# Side-chain swaps in an antibody Fv against a DUF3718 domain-containing protein

Target sequence: MKPLNLCFVILFFSLPIMANEFSQANKLSKTPGFDKIKLTYEKCVLTKGVRFAKVSTLSETIKFAPLACKRELLAIRKFFLHSAFKQAVIIELVDSIRAGVEIDLINTVYKERLKYVK

Starting Fv: VH: EVQLVESGGALVQPGRSLRLSCAASGFTNGVYYSHWVRQAPGKGLEWVSGIFENVDYAGYADSVKGRFTISRDNAKNSLYLQVNSLRAEDTALYYCVKIAYDFDSDSLAVILEMYWGQGTLVTVSS VL: DIVMTQFPLSLPVTPGEPASISCRSSQSLLNIDGDNLLDWYLQKPGQSPQLLIYLASNRASGVPDRFSGSGSGTDFTLKISRVEAEDVGVYYCMQAYDDHTFGQGTRLEIK

In silico complex, binder last:
């Protein structure tokens, strides 16, 4: 059995940490009061997604719709300040929320594009 | 009105254990972060531990890691700190701290309010 | 651990005059979003601490505008434009970057 190189081992151990961070972000998204701040970001991204999809490629829409909502994402990150979480953990938690919203964006953009196939 | 009341502090010998409690009253649903901060007599403030109430994640200062355990009972609106293997340097007034956030969707402002209790005194002396 | 160092440790001030307190961290408190993760607290005699300033420069609710915070990275300053008798107490800076650590405190006294 050949030994694994150090870079491969490091990457392999990082995957369980990301899954735990995503699980923690999902639990937080269900916290009373947090829904409002998350929904504000989600609504911004999805609204921009539908609008940009009319004038842009799929790739451009997925890239730029979240960037147009950076202020809303920063508000989510500020919600975690003064918590017991370390900065590295907060970054992963917020990235997990962002990734979930971007999945919803992809689905929404495809749904809009399918309306025009006929 | 929101109030935090700590209890459980006592005079104990080194190596013993205590359970500190923090009862919240007048609380609002959506208080998300709770902390313990201590202050040795005549000294400054030291953060001890924090917990997010709706997630299984807790933080600890290096000086207490492995000896102290933070926990909560959301049904009783209570925060706890189990303090084990007490040392003389753990002698302090222990404050309960809760942070509540409010969000204004029009301005995108995150407004925080921080609440402190009066403290409970732990004295570790032989 | 991030070490927080305050200066001065004792600050006698005449009422109506300005006061300035410095805080230095052993590493940058600037996060990836450009926020400086530093708070200022006041502990009045016989009271629990209270938050004055968060994120280096934002006044907490109910804090008079004579209090202001500035600085970035490793060097931070709390200023009181006109000291009043109710401002007496011990001022602490605290880093909120990782595991929270406080400075030693600055005792502000009316002389």
């Amino acid at each position: 059995m050949k030994p694994l190189n150090l870079c491969f081992v490091i990457l392999f151990f990082s995957l369980p940490i990301m899954a735990n961070e995503f699980s923690q972000a999902n639990k937080l998204s269900k916290t009373p009061g947090f829904d409002k701040i998350k929904l504000t970001y989600e609504k911004c991204v999805l609204t921009k997604g539908v609008r940009f999809a009319k004038v842009s490629t799929l790739s451009e829409t997925i890239k730029f719709a979240p960037l147009a909502c950076k202020r809303e994402l920063l508000a989510i990150r500020k919600f975690f300040l003064h918590s017991a979480f370390k900065q590295a953990v907060i970054i992963e938690l917020v990235d997990s929320i962002r990734a979930g919203v971007e999945i919803d964006l992809i689905n929404t953009v495809y749904k809009e594009r399918l309306k025009y196939v006929k | 009105e929101v109030q935090l009341v700590e209890s459980g502090g006592a005079l104990v010998q080194p190596g013993r254990s205590l359970r500190l409690s923090c009862a919240a009253s007048g609380f609002t649903n959506g208080v998300y972060y709770s902390h313990w901060v201590r202050q040795a007599p005549g000294k400054g403030l030291e953060w001890v531990s924090g917990i997010f109430e709706n997630v299984d994640y807790a933080g600890y200062a290096d000086s207490v890691k492995g000896r102290f355990t933070i926990s909560r009972d959301n049904a009783k609106n209570s925060l706890y700190l189990q303090v084990n293997s007490l040392r003389a340097e753990d002698t302090a007034l222990y404050y309960c701290v809760k942070i509540a956030y409010d969000f204004d969707s029009d301005s995108l402002a995150v407004i925080l309010e921080m609440y402190w209790g009066q403290g409970t005194l732990v004295t570790v002396s032989s | 651990d991030i070490v927080m160092t305050q200066f001065p440790l004792s600050l006698p001030v005449t009422p109506g005059e300005p006061a300035s307190i410095s805080c230095r961290s052993s590493q940058s408190l600037l996060n990836i979003d450009g926020d400086n993760l530093l708070d200022w607290y006041l502990q009045k005699p016989g009271q629990s601490p209270q938050l004055l300033i968060y994120l280096a420069s934002n006044r907490a609710s109910g804090v008079p505008d004579r209090f202001s915070g500035s600085g970035s990275g490793t060097d931070f300053t709390l200023k009181i434009s006109r000291v009043e008798a109710e401002d007496v107490g011990v001022y602490y800076c605290m880093q909120a970057y990782d595991d929270h650590t406080f400075g030693q405190g600055t005792r502000l006294e009316i002389k």

The site on the DUF3718 domain-containing protein comprised a loop, His82 to Lys86, its flanking helices, and a second stretch between Gln24 and Thr40. It mixed hydrophobic side chains such as Phe79, Leu81 and Phe85 with basic ones such as Arg77 and Lys78.

Binder residues are marked VH or VL, and all others belong to the target; numbering is sequential along each chain. All structures and binding effects were computed, and experiments would be needed to confirm them.

## CDR-H3 and CDR-L1

Trial 1, VH Tyr101Phe with VL Asn31Tyr, was inferior by the score to the starting design, the initial baseline. VH Tyr101 had rested on target Phe79, while VL Asn31 had only grazed Gln87. The variant could not be placed reliably, so contacts did not explain the loss.

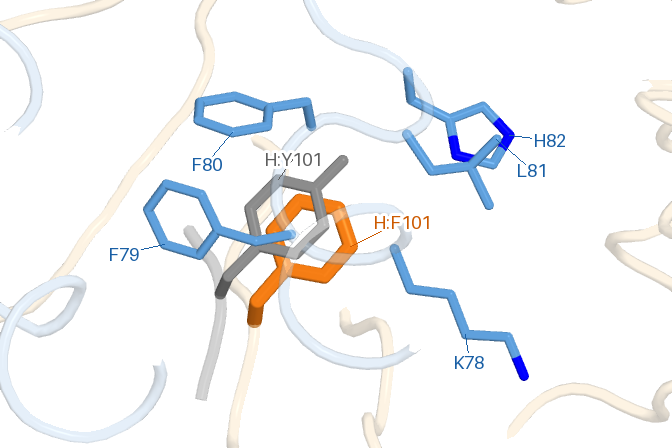
VH Tyr101Phe near target Lys78, Phe79 and His82, with the old side chain gray, the new one orange and target residues blue. In every panel, a dashed line is a polar contact in that particular model; the description keeps to bonds found in a majority of the models.

Trial 2, VH Tyr101Phe/Phe103Asn, was strongly disfavored by the calculation. VH Phe103 had lain against target Lys36, Ile37 and Thr40, with a backbone hydrogen bond to Lys36. No dependable complex emerged. A polar amide may suit that partly nonpolar surface poorly, although neither swap was tested alone.

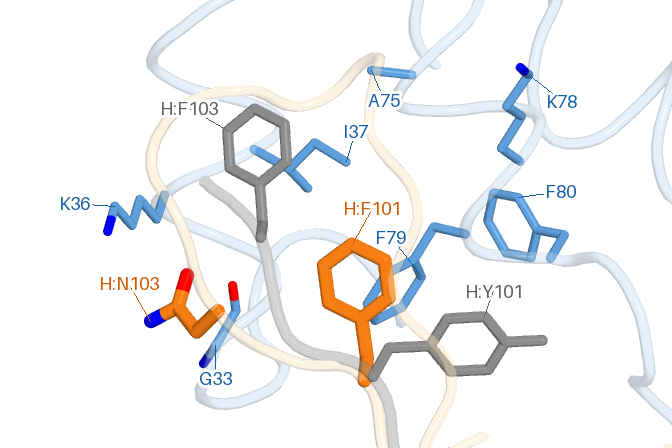
VH Tyr101Phe/Phe103Asn superposed on the earlier pose, near target Lys36, Ile37 and Phe79.

In trial 3, VL Asp33Leu was disfavored. The aspartate had touched target Leu74 and formed a salt bridge with Arg77. Leucine cannot pair with a charge, which plausibly explains why the variant's placement became uncertain.

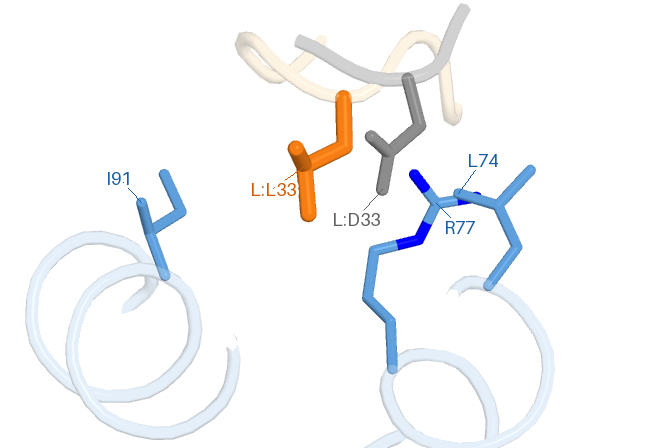
VL Asp33Leu beside target Leu74, Arg77 and Ile91.

## CDR-H2 and CDR-H3

Trial 4, VH Tyr57Met, scored about level with the baseline and was not retained. Methionine kept the contact with target Phe85 and exchanged Ala84 for Gln24, suggesting that an aromatic ring was not essential here.

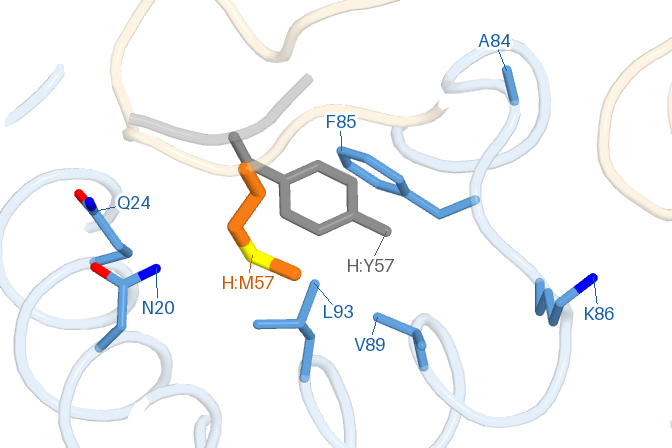
VH Tyr57Met near target Gln24, Ala84 and Phe85.

Trial 5, VH Phe103Val, was superior by the score and became the baseline. The residue left target Lys36, Ile37 and Thr40 for Ala75, Lys78 and Phe79. VH Tyr101 gained hydrogen bonds to target His82 and the Lys78 backbone, although VH Leu108 and VH Val110 lost some packing. A smaller side chain that remained hydrophobic may have let CDR-H3 settle better against the helix.

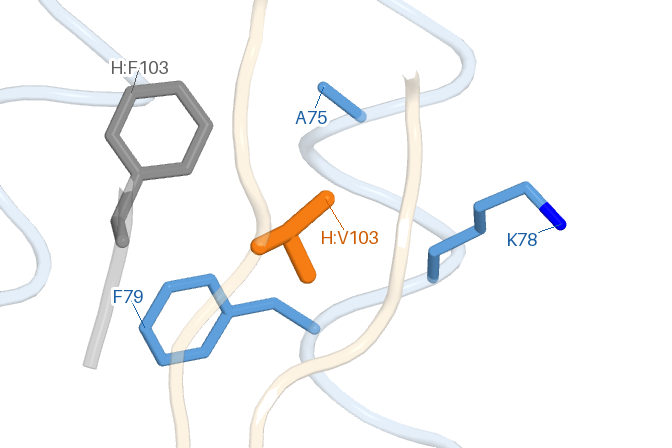
VH Phe103Val near target Ala75, Lys78 and Phe79, with the earlier binder superposed on the variant's pose.

## Around the target's His82 loop and adjoining helices

Trial 6 combined VH Asp102Asn/Leu108Tyr with VL Leu37Glu/Asp99Gly and was far inferior. VH Leu108 had packed along target Arg71, Leu74, Ala75 and Lys78, whereas VH Asp102 had made only marginal contact. VL Leu37 had met target Leu81 and Gln87, and VL Asp99 had paired with Lys86. Losing that salt bridge or placing a charge beside Leu81 could have hurt, but no reliable structure was obtained.

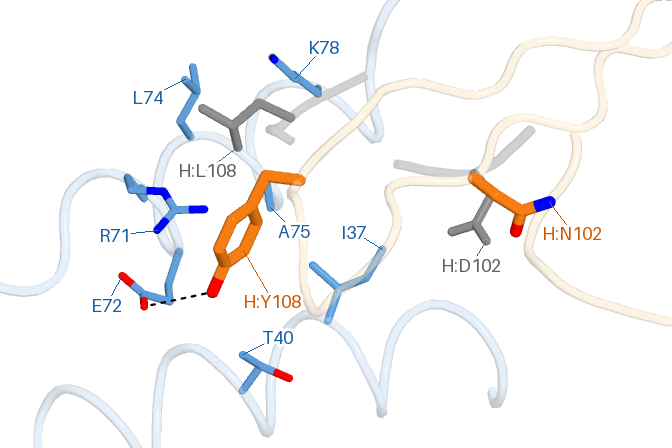
VH Asp102Asn/Leu108Tyr near target Ile37, Arg71, Leu74 and Lys78.

In trial 7, VH Tyr33Phe was disfavored by the calculation. This CDR-H1 tyrosine had hydrogen-bonded to the backbone of target Phe79 and touched His82 and Ser83. Phenylalanine packed against Phe79, Phe80 and Ser83 without the bond, so the missing hydroxyl was the likely cost.

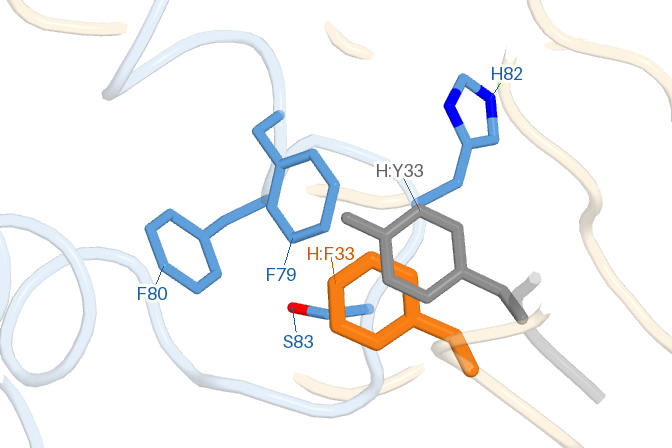
VH Tyr33Phe among target Phe79, Phe80, His82 and Ser83.

Trial 8, VH Leu112Phe with the framework swap VL Tyr54Trp, was markedly inferior by the score. VH Phe112 still touched target His82, and VL Trp54 reached Leu81 where tyrosine had merely brushed His82. However, VH Tyr101 lost both its packing and its hydrogen bond with His82. The larger rings may have crowded the space around this histidine.

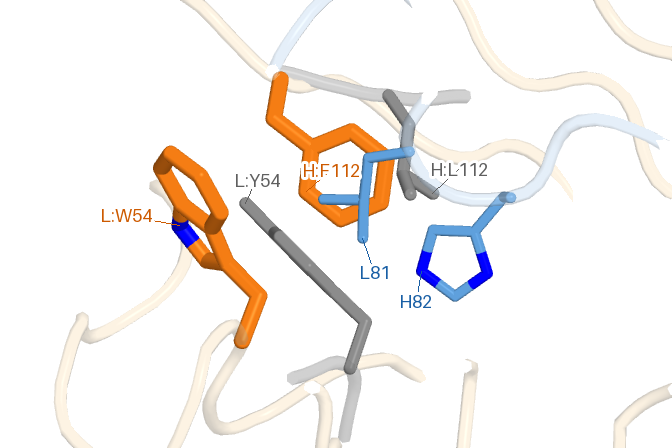
VH Leu112Phe and VL Tyr54Trp beside target Leu81 and His82.

Trial 9, VH Tyr33Trp/Asn54Met/Ser105Tyr with VL Asp98Gln, was heavily disfavored. In the baseline, VH Tyr33 and VL Asp98 had bonded to the target backbone at Phe79 and Gln87, respectively. VH Asn54 had touched Thr31, and VH Ser105 had skimmed Arg71. The variant's pose was uncertain, and no single swap could be blamed.

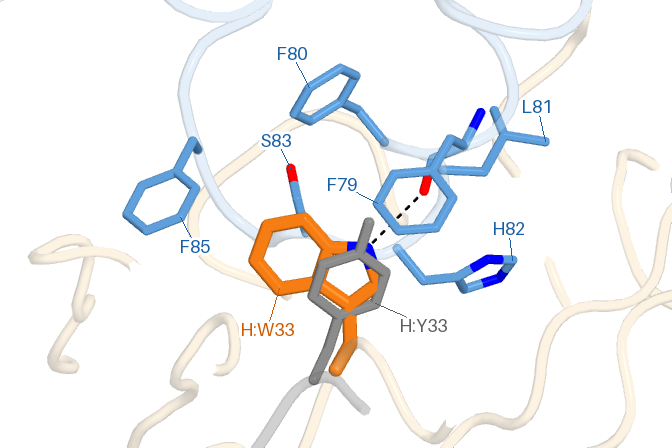
VH Tyr33Trp near target Phe79, His82 and Ser83.

In trial 10, VL Asp33Tyr/Leu37Asn was far inferior and gave no trustworthy complex. The pair removed the acidic partner of target Arg77 and put a polar amide where leucine had covered Leu81 and Gln87. Either change could have undermined CDR-L1.

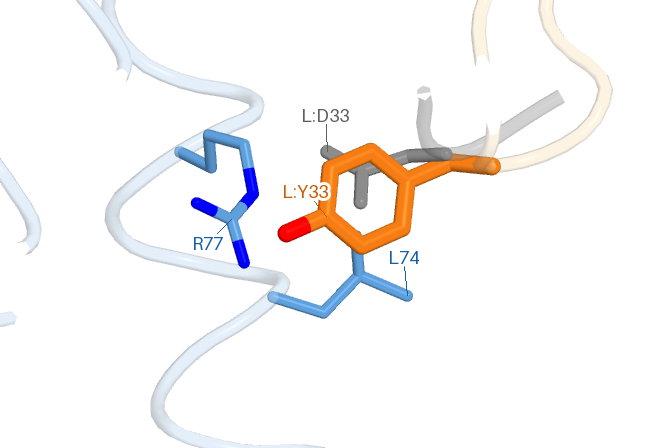
VL Asp33Tyr superposed on the earlier pose, beside target Leu74 and Arg77.

## CDR-H1, CDR-H2 and the VL loops

Trial 11, VH Asn54Ser, left the score essentially unchanged, and the baseline stood. Serine preserved the packing against target Thr31 and added a hydrogen bond to it. That bond may have gained little over those the same groups could make with water.

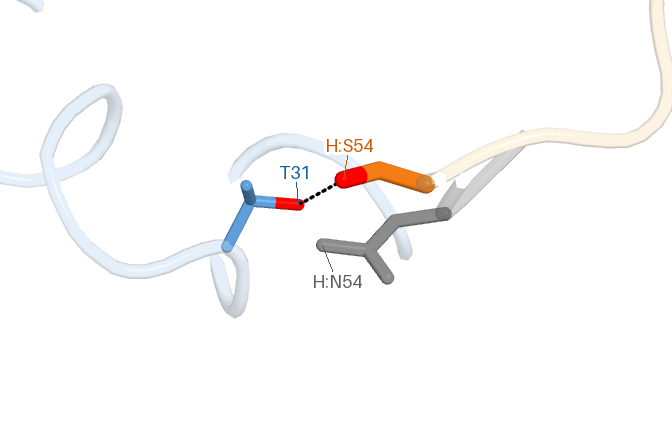
VH Asn54Ser beside target Thr31.

Trial 12, VH Tyr33His/Tyr57His with VL Asp35Ile/Ala96Leu, was favored by the calculation, and all four swaps were carried forward. VH His33 kept the hydrogen bond to the target Phe79 backbone that phenylalanine had lost, and VH His57 stayed on Phe85 while releasing Val89. VL Ile35 traded a salt bridge with target Lys78 for packing against it, and still touched Leu81. VL Leu96 reached target His82, whereas alanine had scarcely met the target, and VH Ile99 also gained contact with His82. Fuller nonpolar packing around Leu81 and His82 was a plausible cause, but no swap was isolated.

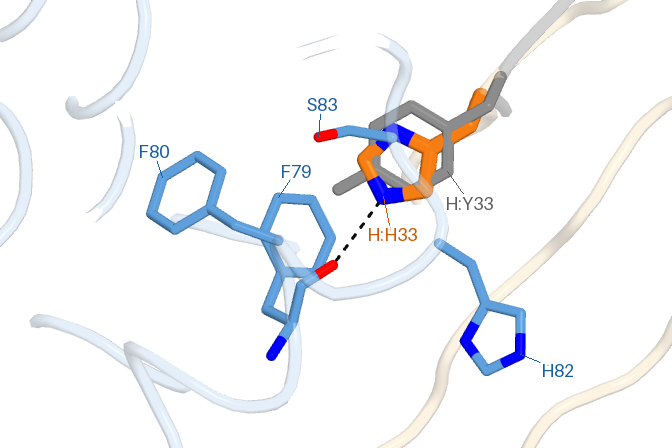
VH Tyr33His among target Phe79, Phe80, His82 and Ser83.

Trial 13, VH Tyr32Val/Asn54Ser, was superior by the score and replaced the baseline. VH Tyr32 had by then lacked any steady contact, whereas valine packed against target Thr31, to which VH Ser54 again hydrogen-bonded. In CDR-H3, VH Val103 gained target Gly33 and Lys36, and VH Val110 gained Ile37. Because the serine alone had been neutral on an earlier baseline, the benefit probably came from the valine or the combination.

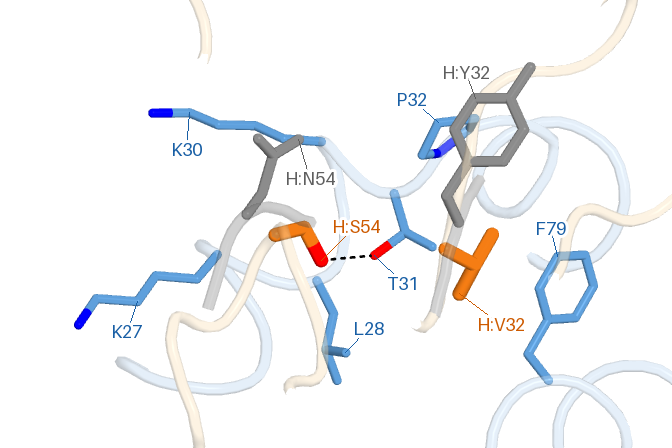
VH Tyr32Val/Asn54Ser near target Leu28, Thr31 and Pro32.

## CDR-H2 and contacts across the site

Trial 14, VH Phe52Val/Leu108His/Met114His with VL Tyr97His, was disfavored. VH Phe52 had spanned target Leu28, Thr31, Phe80 and Phe85, but valine reached only Phe85. VH His108 kept target Glu72 and exchanged Arg71 for Thr40, VH His114 lost methionine's faint contact with His82, and VL His97 retained the contacts with Gln87. Poorer coverage of the hydrophobic patch was a likely, though unisolated, contributor.

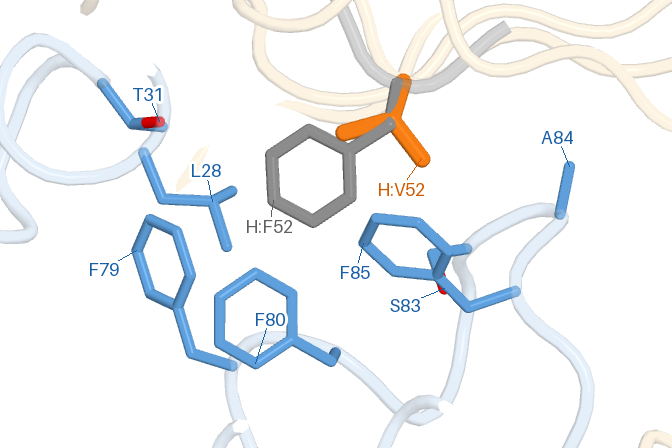
VH Phe52Val among target Leu28, Thr31, Phe80 and Phe85.

Trial 15, VH Gly50Asp with VL Asp33Glu, was far inferior by the score and could not be positioned with confidence. VH Gly50 had sat just within reach of target Ala84, perhaps leaving no room for a carboxylate. Glutamate preserved the charge that had paired with target Arg77, but its extra length may have spoiled the geometry.

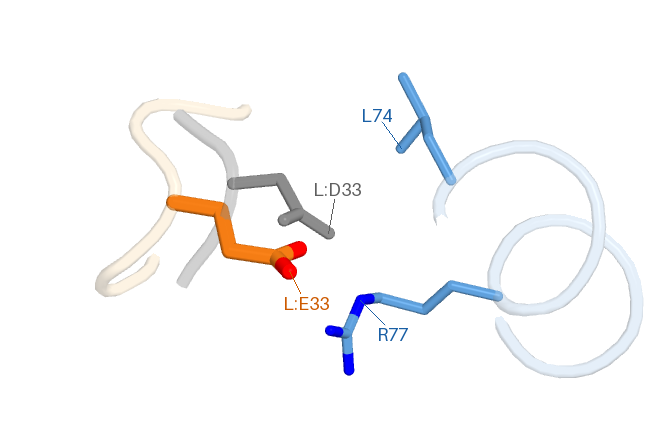
VL Asp33Glu superposed on the earlier pose, beside target Leu74 and Arg77.

Trial 16, VH Ser54Thr/Tyr101Ser with VL Leu55Asn/Asp98Asn, was disfavored by the calculation. VH Thr54 kept its bond to target Thr31 and added one to the Lys27 backbone, while VL Asn98 maintained the contacts with Lys86 and Gln87. In contrast, VH Ser101 lost the bond to the target Lys78 backbone and hardly reached Phe79, and VL Asn55 largely withdrew from Leu81 and His82. These central losses seemingly outweighed the peripheral gain.

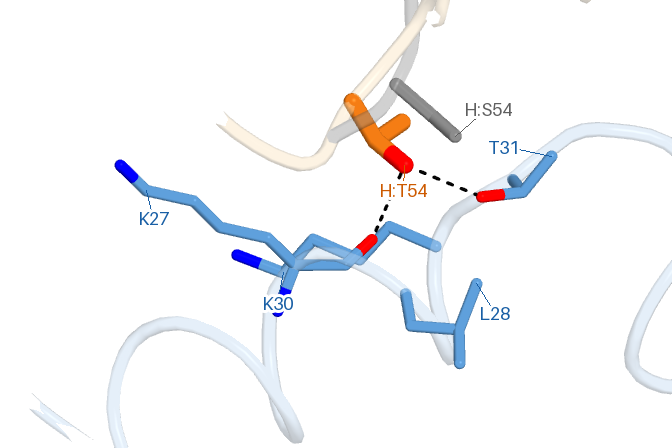
VH Ser54Thr near target Lys27, Leu28, Lys30 and Thr31.

## The whole interface

The best design was that of trial 13, which was far superior to the start by the score and had a confidently predicted interface. It carried VH Tyr32Val/Tyr33His/Asn54Ser/Tyr57His/Phe103Val and VL Asp35Ile/Ala96Leu.

Final Fv: VH: EVQLVESGGALVQPGRSLRLSCAASGFTNGVVHSHWVRQAPGKGLEWVSGIFESVDHAGYADSVKGRFTISRDNAKNSLYLQVNSLRAEDTALYYCVKIAYDVDSDSLAVILEMYWGQGTLVTVSS VL: DIVMTQFPLSLPVTPGEPASISCRSSQSLLNIDGINLLDWYLQKPGQSPQLLIYLASNRASGVPDRFSGSGSGTDFTLKISRVEAEDVGVYYCMQLYDDHTFGQGTRLEIK

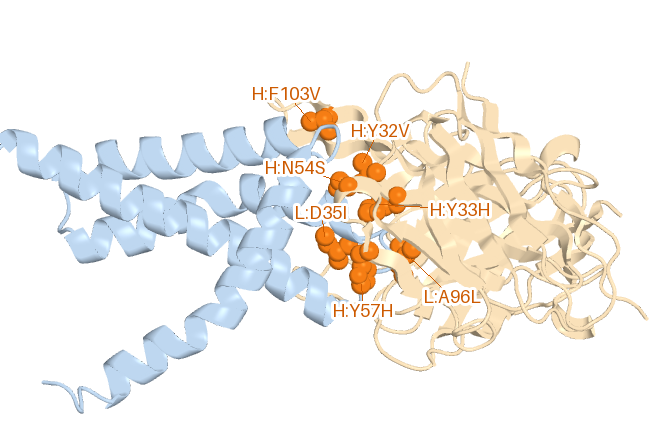
The final complex, with the target pale blue, the binder pale orange and side chains that differ from the start as orange spheres.

The predictions favored a binder that surrounded target Leu81 and His82 with aliphatic side chains, at VL 35, 37, 55 and 96 and VH 99 and 112, while VH His35 and VL Asp39 hydrogen-bonded to His82. Near target Phe79, they preferred a ring able to donate a hydrogen bond at VH 33 (histidine or tyrosine), tyrosine at VH 101 and a compact hydrophobic residue at VH 103. The best model also covered target Leu28, Phe80 and Phe85 with VH Phe52, met Thr31 with small residues at VH 32 and 54, and paired Arg77 and Lys86 with VL Asp33 and VL Asp99.

Single swaps argued against removing the charge at VL 33 or the hydrogen bond at VH 33. Combined swaps argued, less directly, against adding bulkier rings beside target His82, shrinking VH Phe52 or VH Tyr101, and putting polar residues in place of the VL leucines that covered target Leu81.